# Mutants of a minibinder against an ArsR family regulator

The target is an ArsR family transcriptional regulator from Alphaproteobacteria.

Target sequence: MSGNVFEGYSDHFDAEVRLVILKALADEPAKAMSDSLIMVVLKEFAVRRSREYLHTQLDWLERQAGAVRLRKAGTAIIAHLTERGQEHLDRDGMIVGIKQPSLPR

Starting binder sequence: MSERELEREIRRTQRQIGEVDAEAEPLAAKAAAAGDPSVRDMDRLWEFYLRKMKHVRRLRRLEAEYAALQ

The two are predicted to dock like this:
């Protein structure tokens, strides 16, 4: 019981996945991606989890972190990077539960 | 750019994408096999992703220009 109580926001794997999502959104000109496209991105980083897992992470990023905003477009979910999400990526207001980005070289 | 020049640039850009994918493949395979890839490996995969995306975006612009000539 005790070992898994806080797994949802301090889990190293989840924290890494959250960082990858934000970085990919920030790299897009529109700062937005569909969940289907994010699934493709995560596969390139050896993250082979379900679409349901991705939706859980996107919900967390929106509701707990405020780092994305989600919009429905038909059956798709569109995630848009918020200013708070960008601040995390700039190391200018860290969000607990998301991996800290590496410093620029 | 002429239609023939666009065709050449499209083929070149596709080749560049393939080269990035081939260069990244051993690391991607390692990460997939590990199940919990290291931070260093993830950073290196990110660098490959950024290189690939520069070519992908160029390819999309070239393809749009080519389609406009049709």
């Amino acid at each position: 019981m005790s070992g898994n109580v806080f797994e949802g926001y301090s889990d190293h794997f989840d924290a890494e996945v959250r960082l990858v999502i934000l970085k990919a959104l920030a790299d897009e000109p529109a700062k937005a991606m569909s969940d289907s496209l994010i699934m493709v991105v995560l596969k390139e980083f050896a993250v082979r989890r379900s679409r349901e897992y991705l939706h859980t992470q996107l919900d967390w990023l929106e509701r707990q972190a405020g780092a994305v905003r989600l919009r429905k477009a038909g059956t798709a979910i569109i995630a848009h990077l918020t200013e708070r999400g960008q601040e995390h990526l700039d190391r200018d207001g860290m969000i607990v539960g998301i991996k800290q980005p590496s410093l620029p070289r | 750019m002429s239609e023939r020049e666009l065709e050449r640039e499209i083929r070149r850009t596709q080749r560049q994408i393939g080269e990035v994918d081939a260069e990244a493949e051993p690391l991607a395979a390692k990460a997939a096999a590990a199940g919990d890839p290291s931070v260093r490996d993830m950073d290196r995969l990110w660098e490959f992703y950024l290189r690939k995306m520069k070519h992908v975006r160029r390819l999309r612009r070239l393809e749009a220009e080519y389609a406009a000539l049709q």

All structures and changes in binding described here are computational predictions, not laboratory measurements.

## 1. L45V and W46V

The L45V/W46V mutant scores below the starting design. In the binder's second helix, Leu45 rests against target Phe45, and Trp46 lies across target Lys23, Ala24 and Phe45. The mutant cannot be placed reliably on the target; the valines are probably too short to cover this surface.

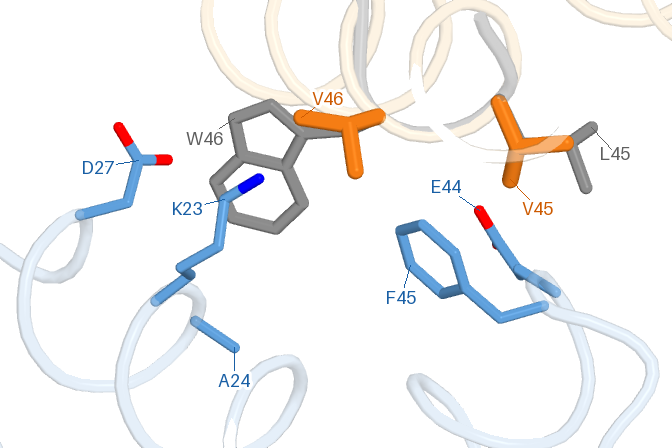
L45V and W46V superposed on the earlier pose near target Lys23, Ala24 and Phe45, with old side chains gray, new ones orange and target residues blue. These views use one predicted model apiece and draw its polar contacts as dashes; a bond that most other predictions lack is treated as absent in the text.

## 2. W46Y

W46Y alone is predicted to be deleterious relative to the start, and its binding mode is uncertain. Tyrosine remains aromatic, but its polar hydroxyl may suit the patch formed by target Lys23, Ala24 and Phe45 less well than tryptophan's broad ring face.

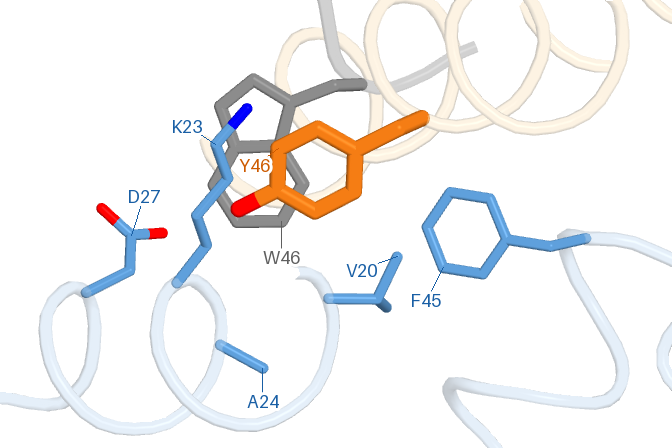
W46Y beside target Val20, Lys23, Ala24 and Phe45.

## 3. L45I and Y49F

Combining L45I with Y49F gives a mutant that scores below the start. Binder Leu45 and Tyr49 both touch target Phe45, and the tyrosine also reaches target Val41. Although the edits only move a branch point and remove a hydroxyl, no dependable complex emerges, and their effects cannot be separated.

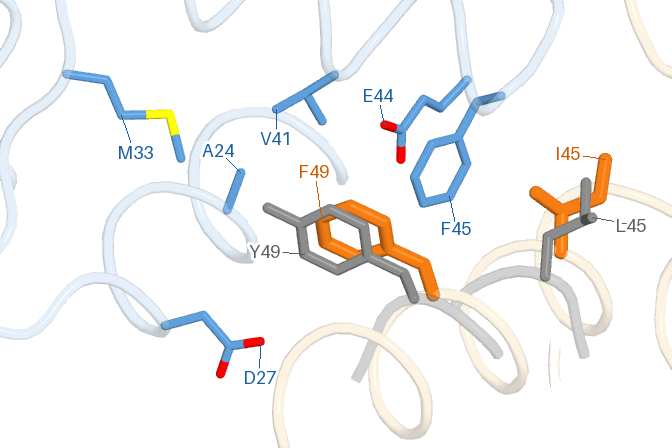
L45I and Y49F near target Val41, Glu44 and Phe45.

## 4. A32S and W46K

A32S with W46K is predicted to be deleterious. Binder Ala32, in the first helix, only grazes target Ala46 and Arg48, whereas binder Trp46 is well packed. The mutant's placement is unresolved, but lysine would remove an aromatic surface and bring positive charge toward target Lys23.

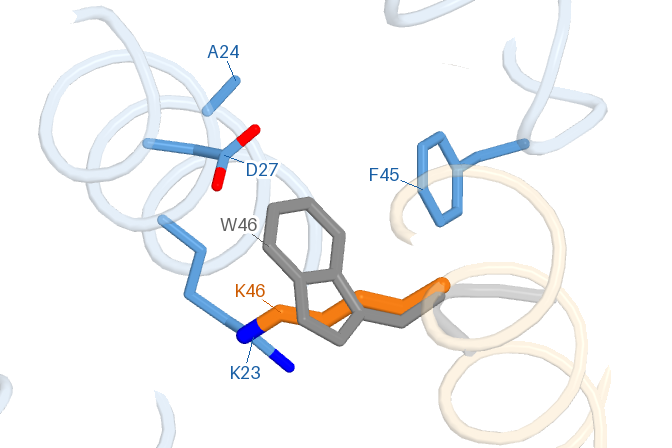
W46K overlaid on the earlier pose, with target Lys23, Ala24, Asp27 and Phe45.

## 5. D43A and R57Q

The D43A/R57Q mutant scores below the start, which remains the running best. In the binder's second helix, Asp43 hydrogen-bonds to target Ser102, while Arg57 engages both the carboxylate and the backbone of target Asp27. No reliable arrangement is found for the mutant, plausibly because alanine lacks a polar side chain and glutamine cannot form a salt bridge.

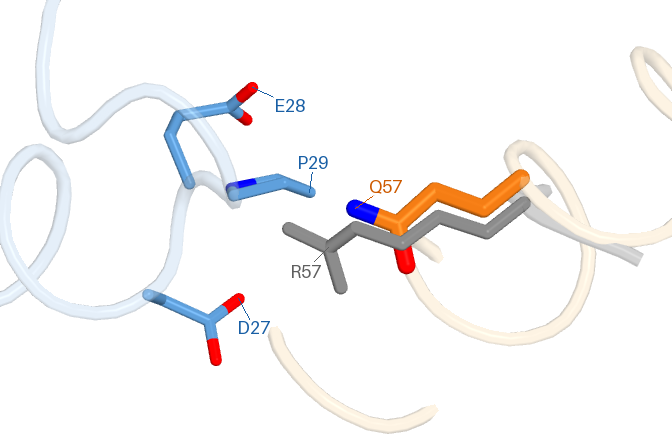
R57Q superposed on the earlier pose near target Asp27, Glu28 and Pro29.

## 6. A31V

A31V is predicted to be beneficial and becomes the running best. Ala31, in the binder's first helix, brushes target Ala46; valine keeps that light contact and extends it to target Phe45. The added methyl groups may fill space at the edge of the hydrophobic patch.

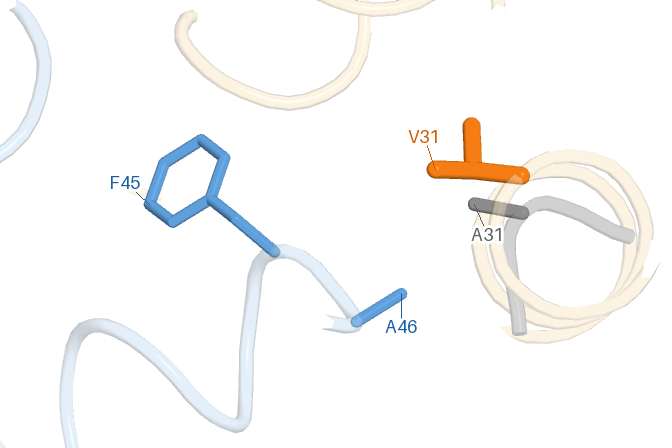
A31V next to target Phe45 and Ala46.

## 7. W46V and R57G

With W46V and R57G, the mutant scores far below the running best. The edits remove the ring that covers target Lys23, Ala24 and Phe45, along with the charge that pairs with target Asp27 and Glu28. Glycine may also loosen the binder's helix, and the prediction settles on no clear binding mode.

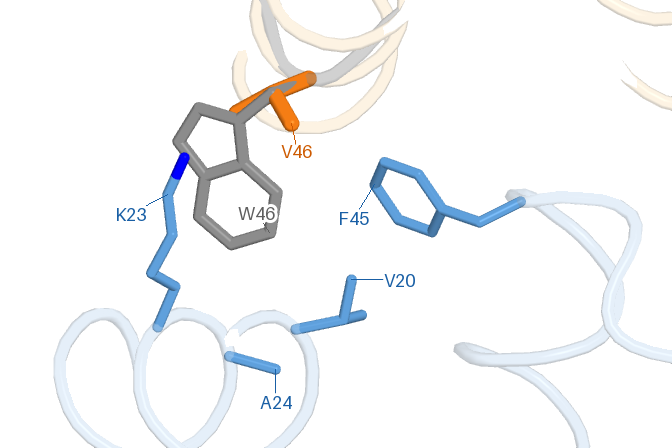
W46V laid over the earlier pose, with target Val20, Lys23, Ala24 and Phe45.

## 8. V31I and R60H

The pair V31I and R60H is predicted to be deleterious. Binder Val31 lightly touches target Phe45 and Ala46, while Arg60, in the binder's second helix, has no consistent partner on the target. Isoleucine could be too bulky here, but without a trustworthy mutant complex the cause remains open.

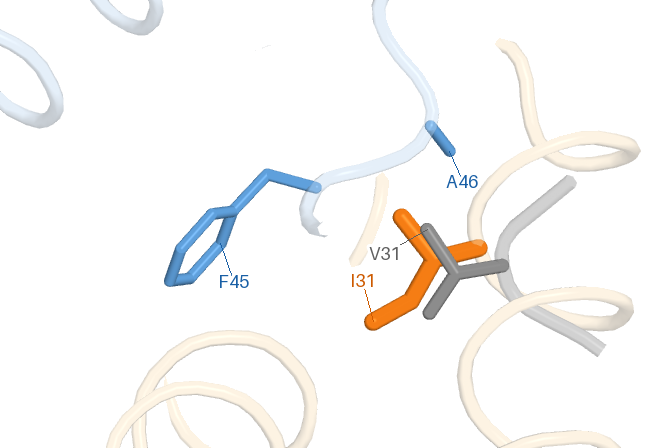
V31I beside target Phe45 and Ala46.

## 9. A28R and D36L

The A28R/D36L mutant scores far above the running best, and both edits are carried forward. Neither original residue makes a lasting contact with the target. Arg28, in the binder's first helix, now lies along target Glu44 and forms a salt bridge with it, while Leu36, in the binder's loop, meets target Tyr9 and His12. Binder Trp46 also gains contact with target Val20, and binder Tyr49 with target Glu44. Charge pairing and new nonpolar packing may both contribute.

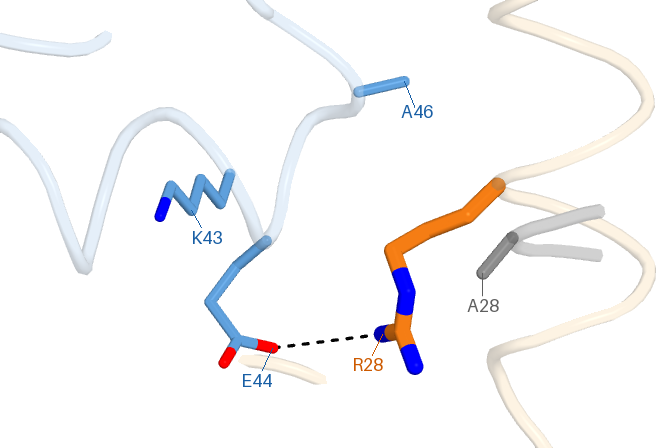
A28R with target Lys43, Glu44 and Ala46.

## 10. G35L

G35L is predicted to be neutral and is not retained. Gly35 in the binder's loop has no stable target contact, whereas leucine reaches target Tyr9. Binder Trp46 meanwhile loses contact with target Val20, so packing appears to be redistributed with little net gain.

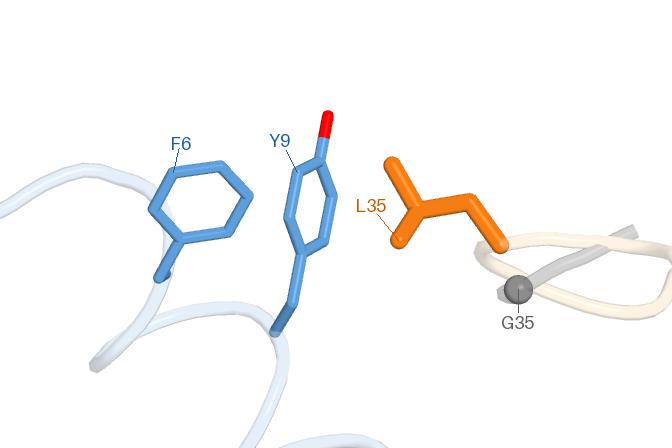
G35L near target Phe6 and Tyr9.

## 11. V39S and E47L

Together, V39S and E47L score above the running best and are kept. Both lie in the binder's second helix. Where valine only skims target Lys99 and Ser102, serine hydrogen-bonds to target Glu16 and sits against Lys99. Binder Leu36 and Pro37 also gain packing with target Phe13. These gains may outweigh the loss of binder Glu47's salt bridge to target Arg105, which leucine replaces with no steady contact, and of binder Trp46's contact with target Val20.

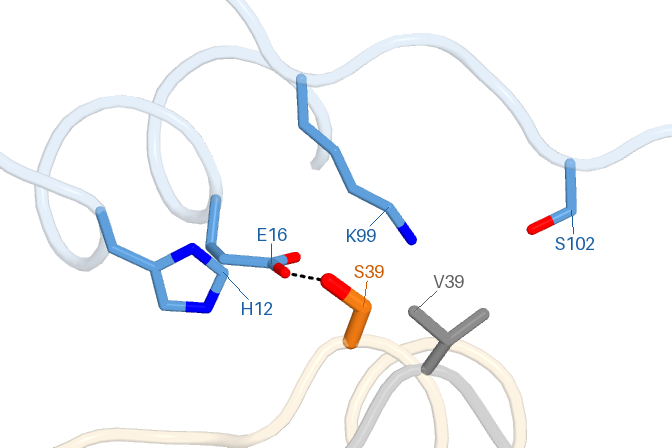
V39S among target His12, Glu16, Lys99 and Ser102.

## 12. D21Y and L45E

D21Y with L45E is predicted to be deleterious. In the binder's first helix, Tyr21 replaces a like-charge approach to target Glu44 with packing and a hydrogen bond. However, Glu44 loses its salt bridge to binder Arg28 and its packing with binder Tyr49. Binder Glu45 still touches target Phe45, but a carboxylate probably suits that ring less well than leucine does.

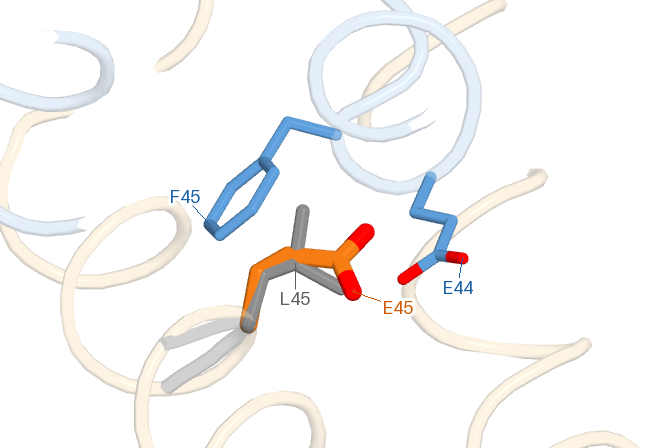
L45E beside target Glu44 and Phe45.

## 13. W46P and Y49L

The W46P/Y49L mutant scores far below the running best and has no convincing placement. It lacks the aromatic rings that together span target Lys23, Ala24, Val41, Glu44 and Phe45. Proline, which cannot donate a backbone hydrogen bond, may additionally distort the binder's second helix.

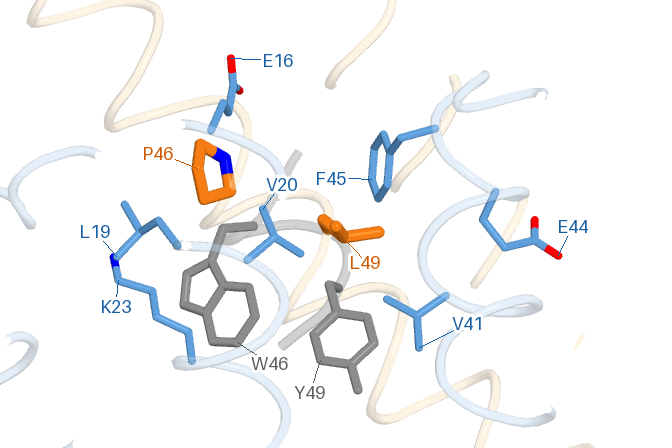
W46P and Y49L with target Val20, Lys23, Val41, Glu44 and Phe45.

## 14. L45N and K52H

L45N plus K52H is predicted to be strongly deleterious. Binder Asn45 stays against target Phe45 but offers it a polar amide. Further along the helix, Lys52 packs and pairs its charge with target Glu44, which histidine scarcely reaches. Binder Tyr49 also loses Glu44, and a new backbone hydrogen bond between binder Ser39 and target Lys99 apparently does not compensate.

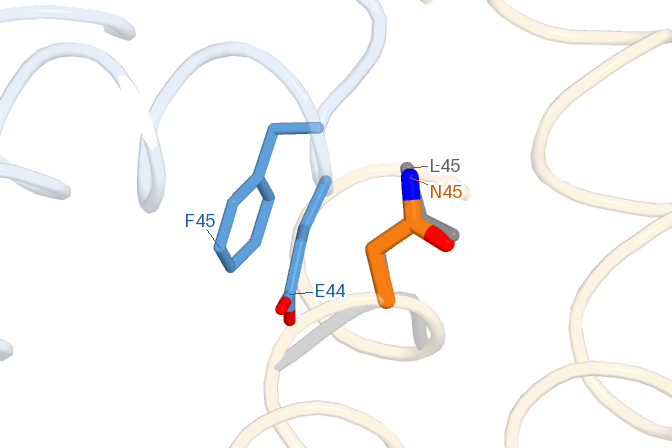
L45N near target Glu44 and Phe45.

## 15. M42I

M42I scores below the running best. Met42, in the binder's second helix, spans target Glu16 and Phe45, whereas isoleucine retains only Phe45. This single edit suggests that methionine's long, flexible chain offers a reach that a shorter, branched one cannot match.

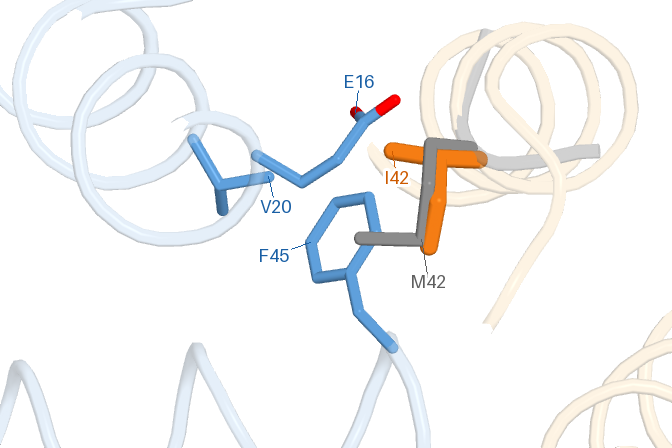
M42I with target Glu16, Val20 and Phe45.

## 16. Y49T

On its own, Y49T is predicted to be strongly deleterious. Threonine still touches target Val41, Glu44 and Phe45, but the binder shifts. Its Met53 now meets target Leu37 and Val41, while its Val31 leaves target Ala46 and its Leu36 and Pro37 leave target Phe13. Tyrosine's bulk may maintain the orientation that lets those outlying contacts form.

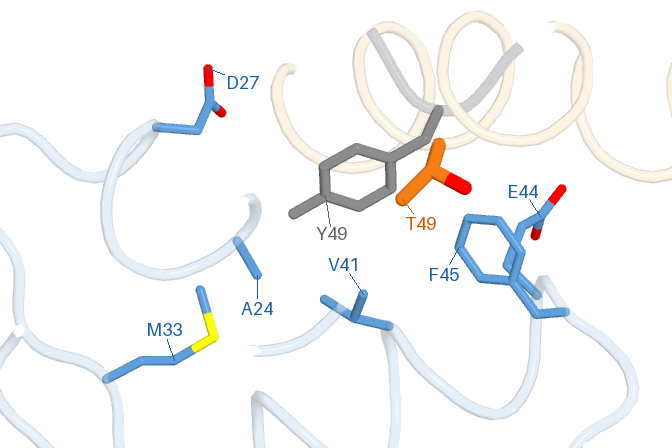
Y49T beside target Val41, Glu44 and Phe45.

## 17. A32K and K52Y

The mutant carrying A32K and K52Y scores below the running best. Binder Ala32 grazes target Ala46, and lysine there comes close to target Arg48, a likely repulsion. Binder Tyr52 makes only glancing contact with target Glu44, forfeiting the salt bridge. Binder Tyr49 also loses Glu44, although binder Arg28 gains packing with target Ala46. Either edit could account for the decline.

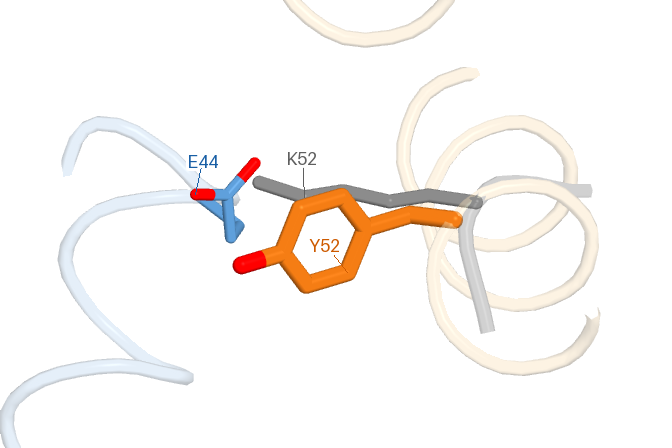
K52Y next to target Glu44.

## 18. L36I and W46F

L36I with W46F scores about level with the running best and is not adopted. Binder residue 36 keeps target His12 and trades target Phe13 for Tyr9, while binder Phe46 keeps target Lys23 and Phe45 but loses Ala24. Binder Tyr49 picks up Ala24 in place of target Glu44. Binder Asp43 gains a salt bridge to target Lys23, and binder Arg28 a hydrogen bond to the Glu44 backbone. A smaller nonpolar ring thus seems tolerable in this background, perhaps because its neighbors adjust.

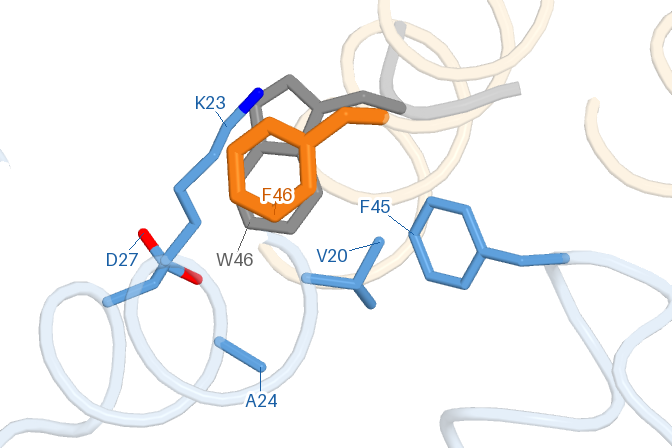
W46F near target Val20, Lys23, Ala24 and Phe45.

## 19. S39R

S39R is predicted to be neutral, so serine stays. Arginine turns the hydrogen bond with target Glu16 into a salt bridge, but gives up packing with target Lys99 and approaches the like charge of target Lys23. Binder Trp46 gains contact with target Asp27. These effects may roughly cancel.

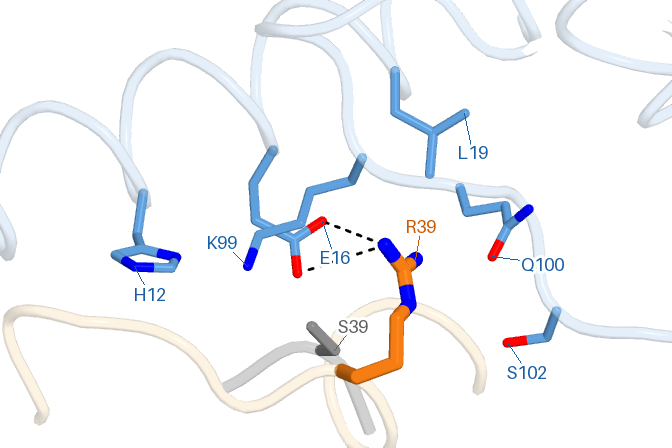
S39R among target His12, Glu16, Leu19 and Lys99.

## Final design and target preferences

The best design overall is mutant 11, which carries A28R, A31V, D36L, V39S and E47L. It scores far above the start, and its interface is predicted with confidence.

Final binder sequence: MSERELEREIRRTQRQIGEVDAEAEPLRAKVAAAGLPSSRDMDRLWLFYLRKMKHVRRLRRLEAEYAALQ

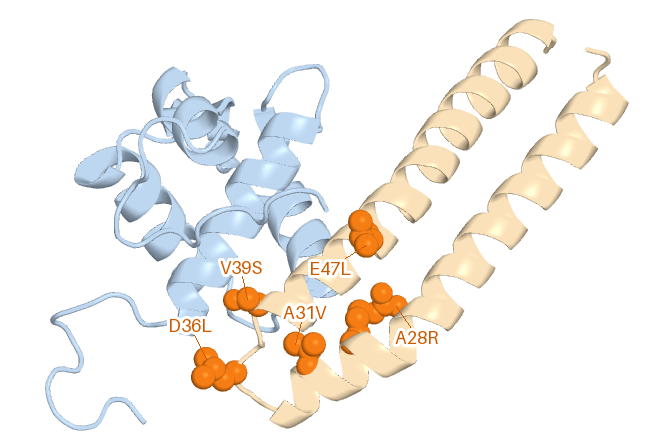
The final complex, with the target pale blue, the binder pale orange and side chains that differ from the start as orange spheres.

The predictions favor a hydrophobic center around target Phe45, supplied by the binder's second helix: flexible methionine at 42, leucine at 45, tryptophan at 46 and tyrosine at 49. Phenylalanine at 46 is tolerated alongside L36I. Binder Val31 extends the packing to target Ala46, and an aliphatic residue at loop position 36 reaches the rings around target His12.

Around this center, the favored binder side chains complement the target's polar groups: Arg28 and Lys52 for target Glu44, Arg57 for target Asp27 and Glu28, Asp43 for target Lys99 and Ser102, and a hydrogen-bond donor at 39 for target Glu16. Several of these preferences rest on paired edits and are less certain individually.

On the binder, the predictions argue against small, charged or helix-breaking residues at 46, and against tyrosine there in the starting background. They also disfavor polar residues at 45, shorter side chains at 42 and 49, and loss of positive charge at 52 or 57.